# Antibody side chains at a charged surface of a Holliday junction resolvase

A protein surface that mixes positive, negative and nonpolar side chains poses a difficult chemical problem. A binder must cover the nonpolar patches while compensating for the water it strips from the neighboring charges. The site examined here, a stretch of helices and loops on a bacterial Holliday junction resolvase, was such a surface, and the binder was an antibody Fv. All structures and binding effects described below came from computation, and none was measured.

Target sequence: MTHSEIVKISAKWLKKHNKNILVPNCPTVLSEFSSATVTGEIPDIIGFCSWASVLIEVKTSRSDFLADKKKKFRKNCELGVGEFRYFCCTENLISVRELPSNWGLLYLIDDKIEIIQKAVKQTANLNCERTLLLSLIRRNEITTK

Starting Fv: VH: QVQLVQSGAEVKKPGSSVKVSCKASGGFKGVFVLSWVRQAPGQGLEWMGWINTYYGAPNYAQKFQGRVIITADESSNTAYMELNSLKSEDTAVYYCAKLALYDYSSPSYSLIEAFDIWGQGTMVTVSS VL: DIVLTQTPLSLPVSLGDQASISCRSSQSLVDSKGNSFLHWYLQKPGQSPKLLIYKASNRASGVPDRFSGSGSGTDFTLKISRVEAEDLGVYFCSQSYNQQPDTFGAGTKLELK

The predicted pose of the binder on its target:
């Protein structure tokens, strides 16, 4: 299954689920939004609700996952976006024992997202999140006006 | 080759605490997952929890939640397990064990999650 | 919360016998790729456990080929083709399935008749 296919499934899952208090319901979801933050982060998926943000990072290989922990906004977690943060991958690509503090883990098994570990709310770079939302607003204003 | 060397045997009174150390000769290179497992005399093995020594984030078995504290000090390459409010039932040998996470002999580096290196064990006796 | 049940709990043998130890899981330990996350350890008297078999059938480094593991899903077997004196001790199965908490079987004591 390709990275893009997993992103589509995960984004739909994040938008439509509404009963899991540990993964907030996110009526606004951006997936593969190409506008980078000032730290260079391009989220695979970021969702927003009135009180939280949720990041989902999709990994399709061990090398892709191992490269992720070297990123600037992974080393300094306050630079990253998402107050709830998840890796999403195929079954057993990533172990819960390898997760950064407060991160959760999602497995795609038979086209369904399974919550393997729930994320714990952490401090996010709200300025970077605001920049992402402003980029979305500007794109729509330019397009509609 | 990593070796796990634990602190010596301890005799404790009920209600007290014990802190067992586990030093990794060769260090905690990269992501290193270390678990604590105990064995009461003549009994089987009981998993207590683990720690990722890179992030310092522990995970505890439900039975020990609230009584156990697992920590790691990367500068000394030493992990610690502290068990509080000791009871006679806590008399056991306490092991630290390294988790082998992936099989590098596999083309895809498949997941393993088995304990490939064990410390020598630390006997903790709780008696009045 | 995965329960592992080992049988027998005690297995008396003569040296040179074949020995067979069973481990049954309360739920399947196989992932979507066909890997079974069941492992076997030997604890010799007065020693720490040592890994023998990982993921049902893979021998750990340095383990003699007289040890073999088999099974998938819920039923697993460890076989010793010819028991030697250094094989005596307690055998434990354990599981690491689906990021669940690790659990161990109660152990099987392999001892001389």
């Amino acid at each position: 299954m390709t990275h893009s296919e997993i992103v589509k499934i995960s984004a739909k899952w994040l938008k439509k689920h509404n009963k899991n208090i540990l993964v907030p319901n996110c009526p606004t979801v951006l997936s593969e939004f190409s506008s980078a933050t000032v730290t260079g982060e391009i989220p695979d998926i970021i969702g927003f609700c009135s009180w939280a943000s949720v990041l989902i990072e999709v990994k399709t290989s061990r090398s892709d996952f191992l490269a992720d922990k070297k990123k600037k906004f992974r080393k300094n977690c306050e630079l990253g976006v998402g107050e709830f943060r998840y890796f999403c991958c195929t079954e057993n690509l990533i172990s819960v024992r390898e997760l950064p503090s407060n991160w959760g883990l999602l497995y795609l098994i038979d086209d369904k997202i399974e919550i393997i570990q729930k994320a714990v709310k952490q401090t996010a770079n709200l300025n970077c999140e605001r920049t992402l939302l402003l980029s979305l607003i500007r794109r729509n204003e330019i397009t509609t006006k | 080759q990593v070796q796990l060397v634990q602190s010596g045997a301890e005799v404790k009174k009920p209600g007290s605490s014990v802190k067992v150390s586990c030093k990794a000769s060769g260090g905690f290179k990269g992501v290193f997952v270390l678990s604590w497992v105990r064995q009461a005399p003549g009994q089987g093995l009981e998993w207590m929890g683990w720690i990722n020594t890179y992030y310092g984030a522990p995970n505890y078995a439900q039975k020990f939640q609230g009584r156990v504290i697992i920590t790691a000090d990367e500068s000394s390459n030493t992990a610690y397990m502290e068990l509080n409010s000791l009871k006679s039932e806590d008399t056991a040998v306490y092991y630290c064990a390294k988790l082998a996470l992936y099989d590098y002999s596999s083309p895809s580096y498949s997941l393993i999650e088995a304990f490939d290196i064990w410390g020598q064990g630390t006997m903790v006796t709780v008696s009045s | 919360d995965i329960v592992l049940t080992q049988t027998p709990l005690s297995l008396p043998v003569s040296l040179g016998d074949q020995a067979s130890i069973s481990c049954r899981s309360s739920q399947s330990l196989v992932d979507s790729k066909g890997n079974s996350f069941l492992h076997w350890y030997l604890q010799k008297p007065g020693q720490s456990p040592k890994l023998l078999i990982y993921k049902a059938s893979n021998r750990a480094s340095g383990v003699p080929d007289r040890f073999s593991g088999s099974g998938s899903g819920t039923d697993f077997t460890l076989k010793i083709s010819r028991v030697e004196a250094e094989d005596l001790g307690v055998y434990f199965c354990s599981q690491s399935y689906n990021q669940q908490p690790d659990t161990f079987g109660a152990g099987t004591k392999l001892e001389l008749k």

Binder residues are marked HC (heavy chain) or LC (light chain), and unmarked residues belong to the target. Numbering is sequential along each chain rather than by an antibody scheme. Each design was made from, and compared with, the best one so far, called the reference.

In the starting model, HC V33, HC W50, HC L99 and HC L101 packed around R97, while HC E113 and LC D102 formed salt bridges with it. CDR-H3 also reached R62, and CDR-L1 met E91 and N92.

## CDR-H1 and the surroundings of R97

The first design carried HC K29P, at a CDR-H1 position with no lasting target contact. The replacement was predicted to be neutral, so the starting Fv remained the reference. The proline also stayed clear of the target, although HC V31 now packed against E98 and HC A57 against S101. The loop apparently tolerated both the lost charge and the stiffer backbone.

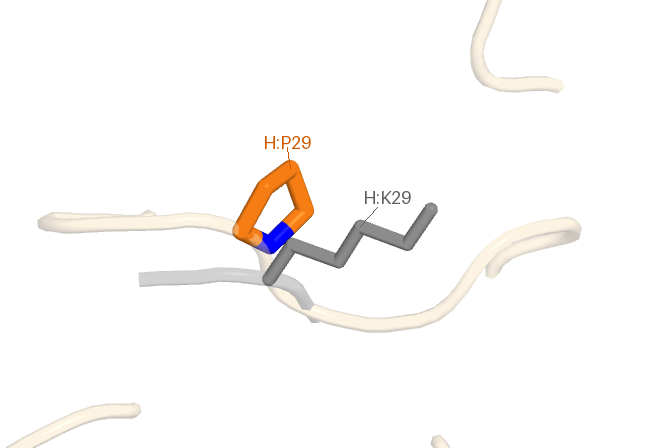
HC K29P, with no target residue near enough to draw; close-ups show the old side chain in gray, the new one in orange and any target residues in blue. The close-ups each come from a single predicted structure, whose polar contacts are dashed; the description keeps to bonds found in a majority of the models.

HC V33Q was paired with LC N98I. The valine had packed against R97, and the asparagine had only grazed E91, Y107 and I116. This design was computed to be unfavorable and was dropped. HC Q33 still met R97, and LC I98 settled against V96, Y107 and I116, but hydrogen bonds from HC N52 to the R97 backbone and from LC Q99 to S95 disappeared. A longer, polar side chain may have crowded the space around R97, although the isoleucine could equally have disturbed its neighbors.

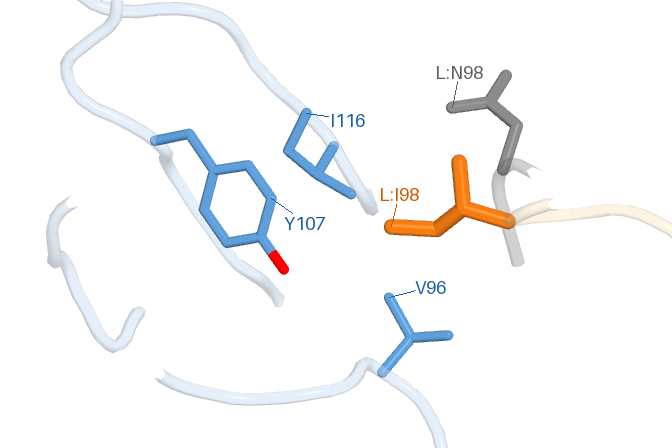
LC N98I beside V96, Y107 and I116, with the old binder laid onto the new pose.

## CDR-H3 and the loop leading to S95

The next design combined HC S108V, at a serine that brushed R62, with HC L111G, at a leucine that packed against N92. The pair was predicted to be deleterious and was not kept. Neither new residue held a target contact, the pose shifted, and HC Y102 lost its hydrogen bonds to R62 and to the backbone of L93 and S95. Glycine removes packing surface and loosens a loop, which may have unseated CDR-H3, but its effect was not separated from the valine's.

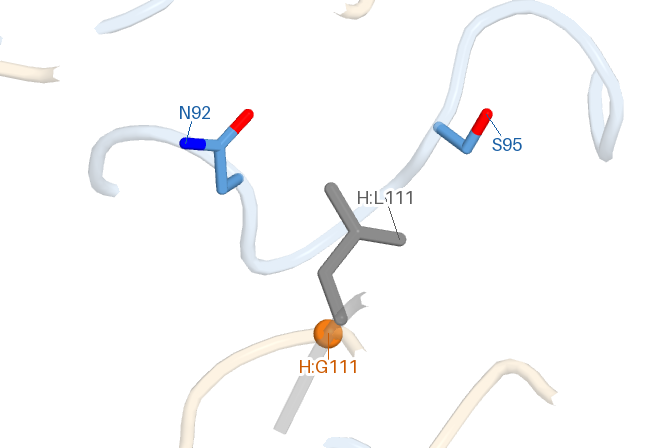
HC L111G, shown with N92 and S95.

HC E113T was introduced with LC Y97R. The glutamate had hydrogen-bonded to S95 and formed a salt bridge with R97, whereas the tyrosine lay at the fringe of E91. The computed effect was neutral, leaving the reference unchanged. HC T113 only skimmed S95 and R97, and LC R97 made marginal contact with the target's R97. New packing of HC Y54 against K75 and HC L111 against S95 may have compensated. The salt bridge thus seemed dispensable in this combination, perhaps because LC D102 offered R97 another negative charge.

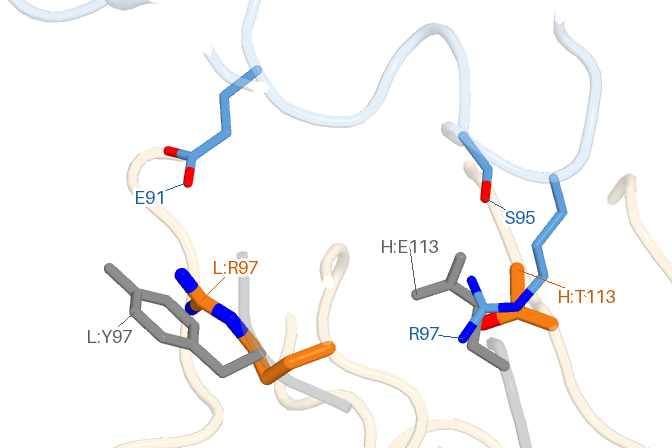
HC E113T and LC Y97R, shown with E91, S95 and R97.

## CDR-H2 and the flanks of the site

HC P58T altered a CDR-H2 proline that made no persistent contact with the target. It was predicted to be beneficial, and this design became the reference. The threonine did not engage the target either, but HC Y54 packed against K69 and hydrogen-bonded to its backbone, and HC V31 packed against E98. Releasing the proline's constraint may have let the loop settle more comfortably. Similar contacts had appeared in earlier designs without a predicted gain, however, so they did not fully explain the result.

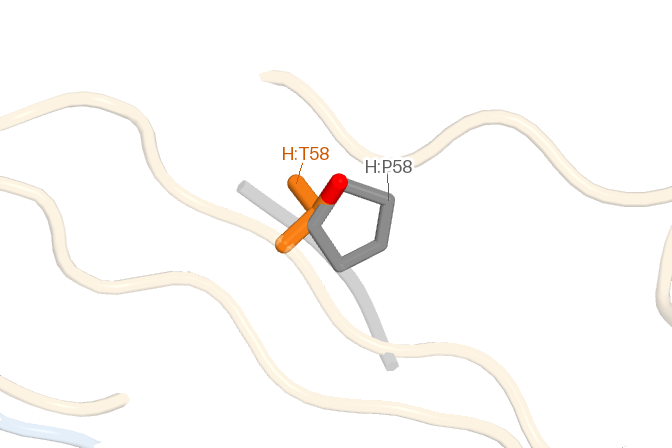
HC P58T, with no target residue close enough to be drawn.

HC S108D placed an acid at a CDR-H3 position that had no stable target contact in the new reference. Its predicted effect was neutral, and it was not carried forward. The aspartate came only to the edge of R62 and formed no salt bridge. LC F37 gained packing against N92, while HC Y102 lost hydrogen bonds to the backbone of N92 and I94. An opposite charge that was merely nearby, and probably still solvated, seemed to offer little.

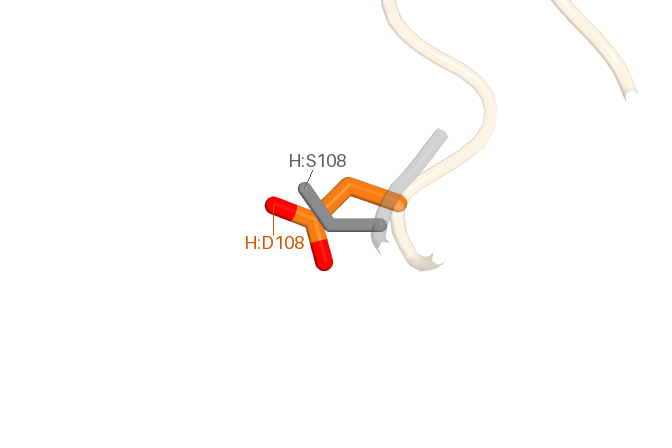
HC S108D, with no target residue within drawing range.

Two tyrosines were then exchanged through HC Y55V and HC Y109H. The first had rested against L99 and P100, the second against R62. The combination was computed to be unfavorable, and the reference stood. HC V55 scarcely reached L99, P100 and S101, and HC H109 kept only a glancing contact with R62. HC Y54 also lost its hydrogen bond to the K69 backbone and its packing against K75. Both smaller side chains probably covered too little surface, despite a new hydrogen bond from LC K33 to T90.

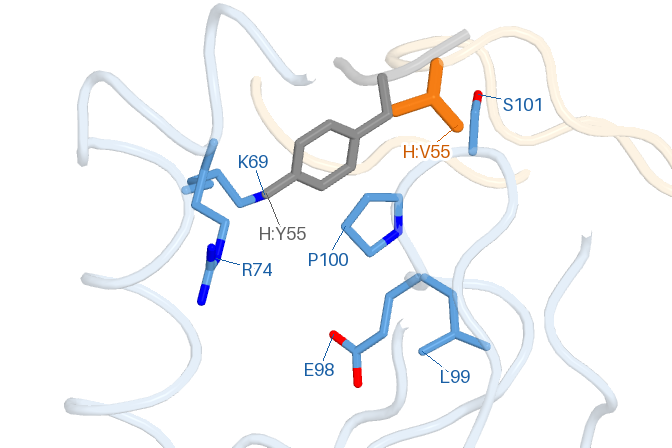
HC Y55V, shown with L99, P100, S101 and the nearby K69, R74 and E98.

HC G56Y was combined with LC Q99E. The glycine had lain lightly against S101, while the glutamine had packed against S95, V96 and I116 and hydrogen-bonded to S95 and the V96 backbone. Together they were predicted to be neutral and were not retained. HC Y56 found no steady partner, and LC E99 packed against V96 and Q117 without the former hydrogen bonds. HC N52 gained a hydrogen bond to the L99 backbone, and HC Y54 traded its bond to the K69 backbone for one to R62. Gains and losses may have canceled.

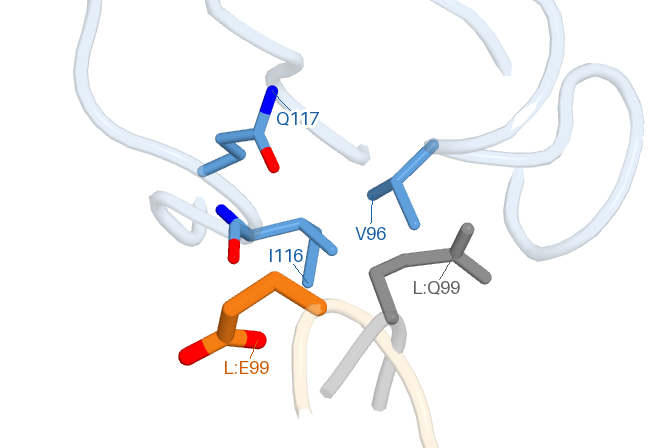
LC Q99E among V96, I116 and Q117, with the old binder superposed on the new pose.

Another design joined HC Y55I, at the tyrosine covering L99 and P100, to HC L111T, at the leucine against N92. It was predicted to be strongly deleterious and was discarded. The complex could not be modeled with confidence, so no new contacts could be assigned. Both positions had already been shortened in unfavorable designs, and smaller, β-branched side chains at both may have weakened two separate supports at once.

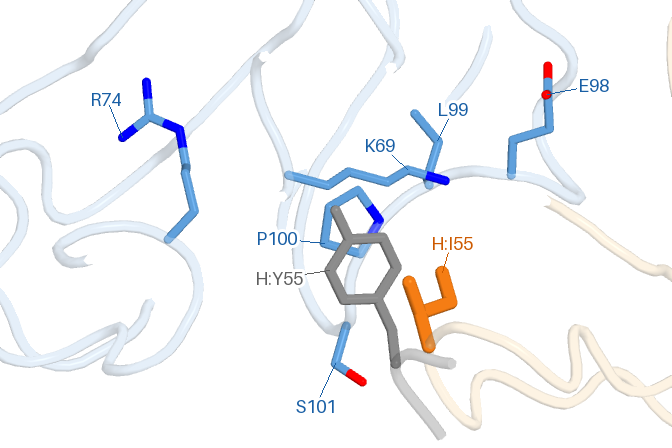
HC Y55I, shown with K69, R74 and the stretch from E98 to S101.

## The neighborhood of R97 and E98

HC V31I and HC L101D changed two residues that both packed against E98 in the reference. This design was computed to be favorable and became the new reference, retaining HC P58T. HC I31 kept the E98 contact and extended to F65 and K69, while HC D101 had no lasting target contact. In CDR-H3, HC Y104 now packed against R62 and HC L111 against I94 and S95, although HC Y102 lost hydrogen bonds to R62 and the backbone of N92 and L93. Isoleucine's extra carbon plausibly suited the F65 ring and the aliphatic stem of K69, but the aspartate may also have contributed by reshaping CDR-H3.

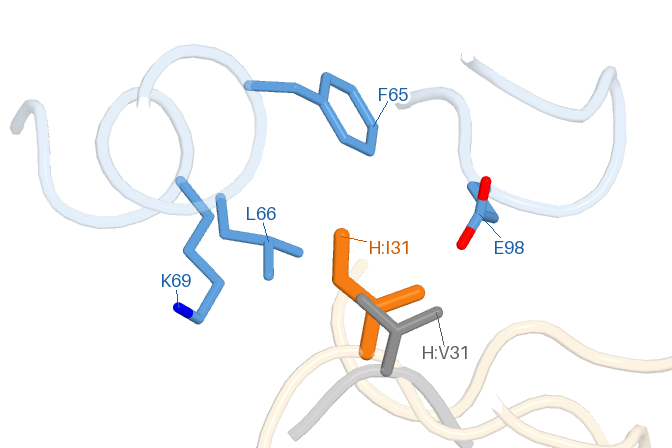
HC V31I, shown with F65, L66, K69 and E98.

HC W50Q was tested alone, at the tryptophan that packed against R97. The replacement was predicted to be strongly deleterious and was rejected. Glutamine still packed against R97 and even added a hydrogen bond to it, while HC Y55 lost contact with E98. A broad indole ring can shield an arginine and attract its charge through a cation–π interaction, and a flexible amide probably could not substitute for that surface.

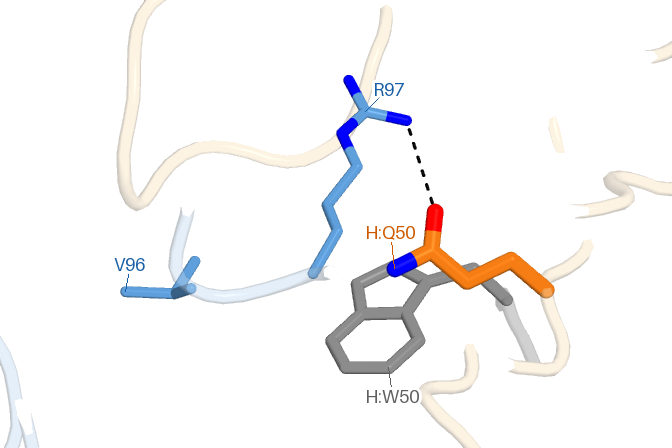
HC W50Q, shown with V96 and R97.

## R62, N92 and the adjoining CDR-L3

HC Y102D was paired with LC F37I. The tyrosine had packed against R62 and L93, and the phenylalanine against N92. The computed outcome was strongly unfavorable, so the reference was kept. HC D102 formed a salt bridge with R62 but no longer covered L93, and LC I37 hardly reached N92. HC L99 also lost its packing against R97, and HC E113 its hydrogen bond to S95. The ion pair apparently could not repay the loss of aromatic packing, though the share of each replacement remained unknown.

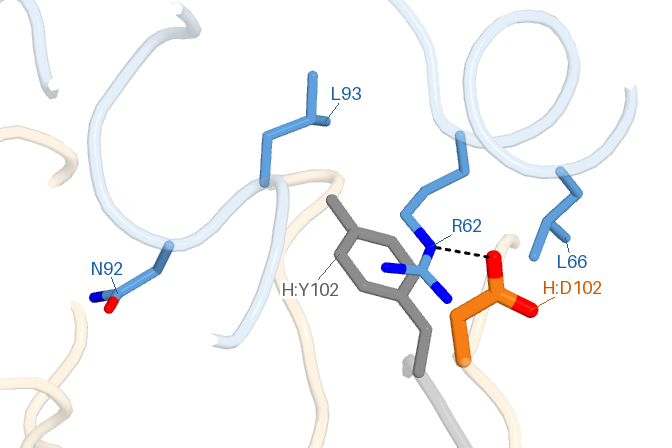
HC Y102D, shown with R62, L66, N92 and L93.

HC Y104N and HC L111F altered a tyrosine lying against R62 and a leucine that now spanned N92, L93, I94 and S95. The design was predicted to be deleterious and was set aside. HC N104 made no steady contact, and HC F111 kept N92, I94 and S95 but lost L93. The cost may have come from uncovering R62, from a rigid ring fitting the loop less well than leucine, or from both.

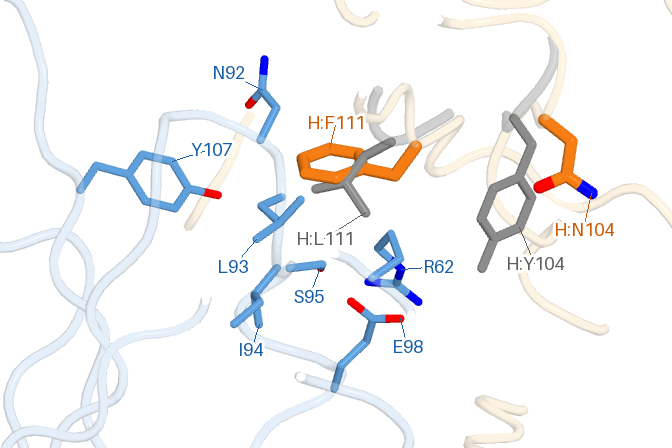
HC L111F and HC Y104N, shown with R62, N92, L93, I94 and S95.

LC P101Y replaced a CDR-L3 proline that had no sustained target contact. The prediction was neutral, and the reference did not change. The tyrosine only brushed R97, while LC Q99 gained packing against S95 and hydrogen bonds to N92 and the V96 backbone. As with LC Q99E, the hydrogen bonding of LC Q99 changed without an evident effect on predicted binding.

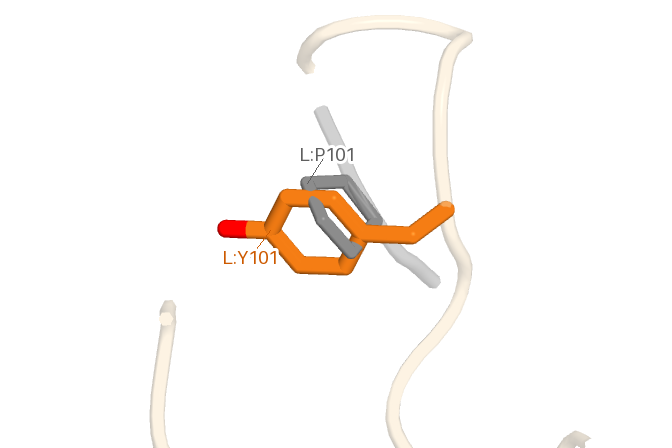
LC P101Y, with no target residue near enough to appear.

## What the site favored in a binder

The best design carried HC V31I, HC P58T and HC L101D. Its interface was modeled with confidence, and its predicted binding was far better than that of the starting Fv.

Final Fv: VH: QVQLVQSGAEVKKPGSSVKVSCKASGGFKGIFVLSWVRQAPGQGLEWMGWINTYYGATNYAQKFQGRVIITADESSNTAYMELNSLKSEDTAVYYCAKLADYDYSSPSYSLIEAFDIWGQGTMVTVSS VL: DIVLTQTPLSLPVSLGDQASISCRSSQSLVDSKGNSFLHWYLQKPGQSPKLLIYKASNRASGVPDRFSGSGSGTDFTLKISRVEAEDLGVYFCSQSYNQQPDTFGAGTKLELK

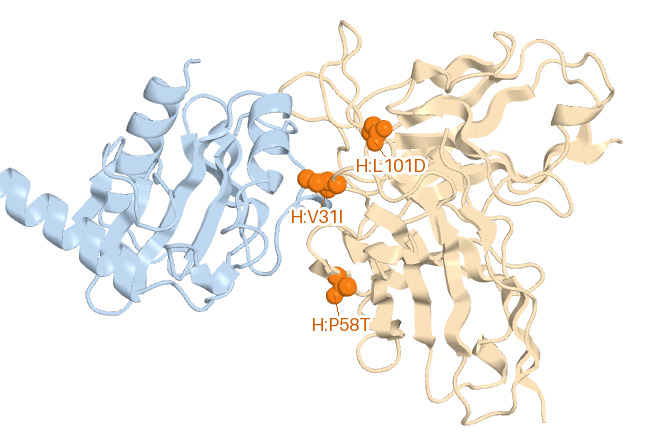
The whole final complex, with the target in pale blue, the binder in pale orange and side chains that differ from the start as orange spheres.

The predictions favored enclosing R97 with an aromatic ring at HC W50, the clearest requirement isolated by a single replacement. HC V33 and HC L99 supplied aliphatic packing around it, and HC E113 and LC D102 supplied countercharge, although the HC E113 salt bridge could be lost in one combination. Threonine was preferred to proline at HC position 58, away from direct contact.

Paired replacements gave less certain support to broad packing on either side: tyrosines at HC Y55 over L99 and P100 and at HC Y102 and HC Y104 against R62, leucine at HC L111 along N92 to S95, and phenylalanine at LC F37 against N92. The best design also placed HC I31 against F65 and K69, together with a non-contacting HC D101.

The predictions argued against shrinking these packing residues, and especially against trading an aromatic ring for a smaller polar group, even one that gained a hydrogen bond or salt bridge. Adding charge or bulk that scarcely reached the target brought no predicted benefit in itself.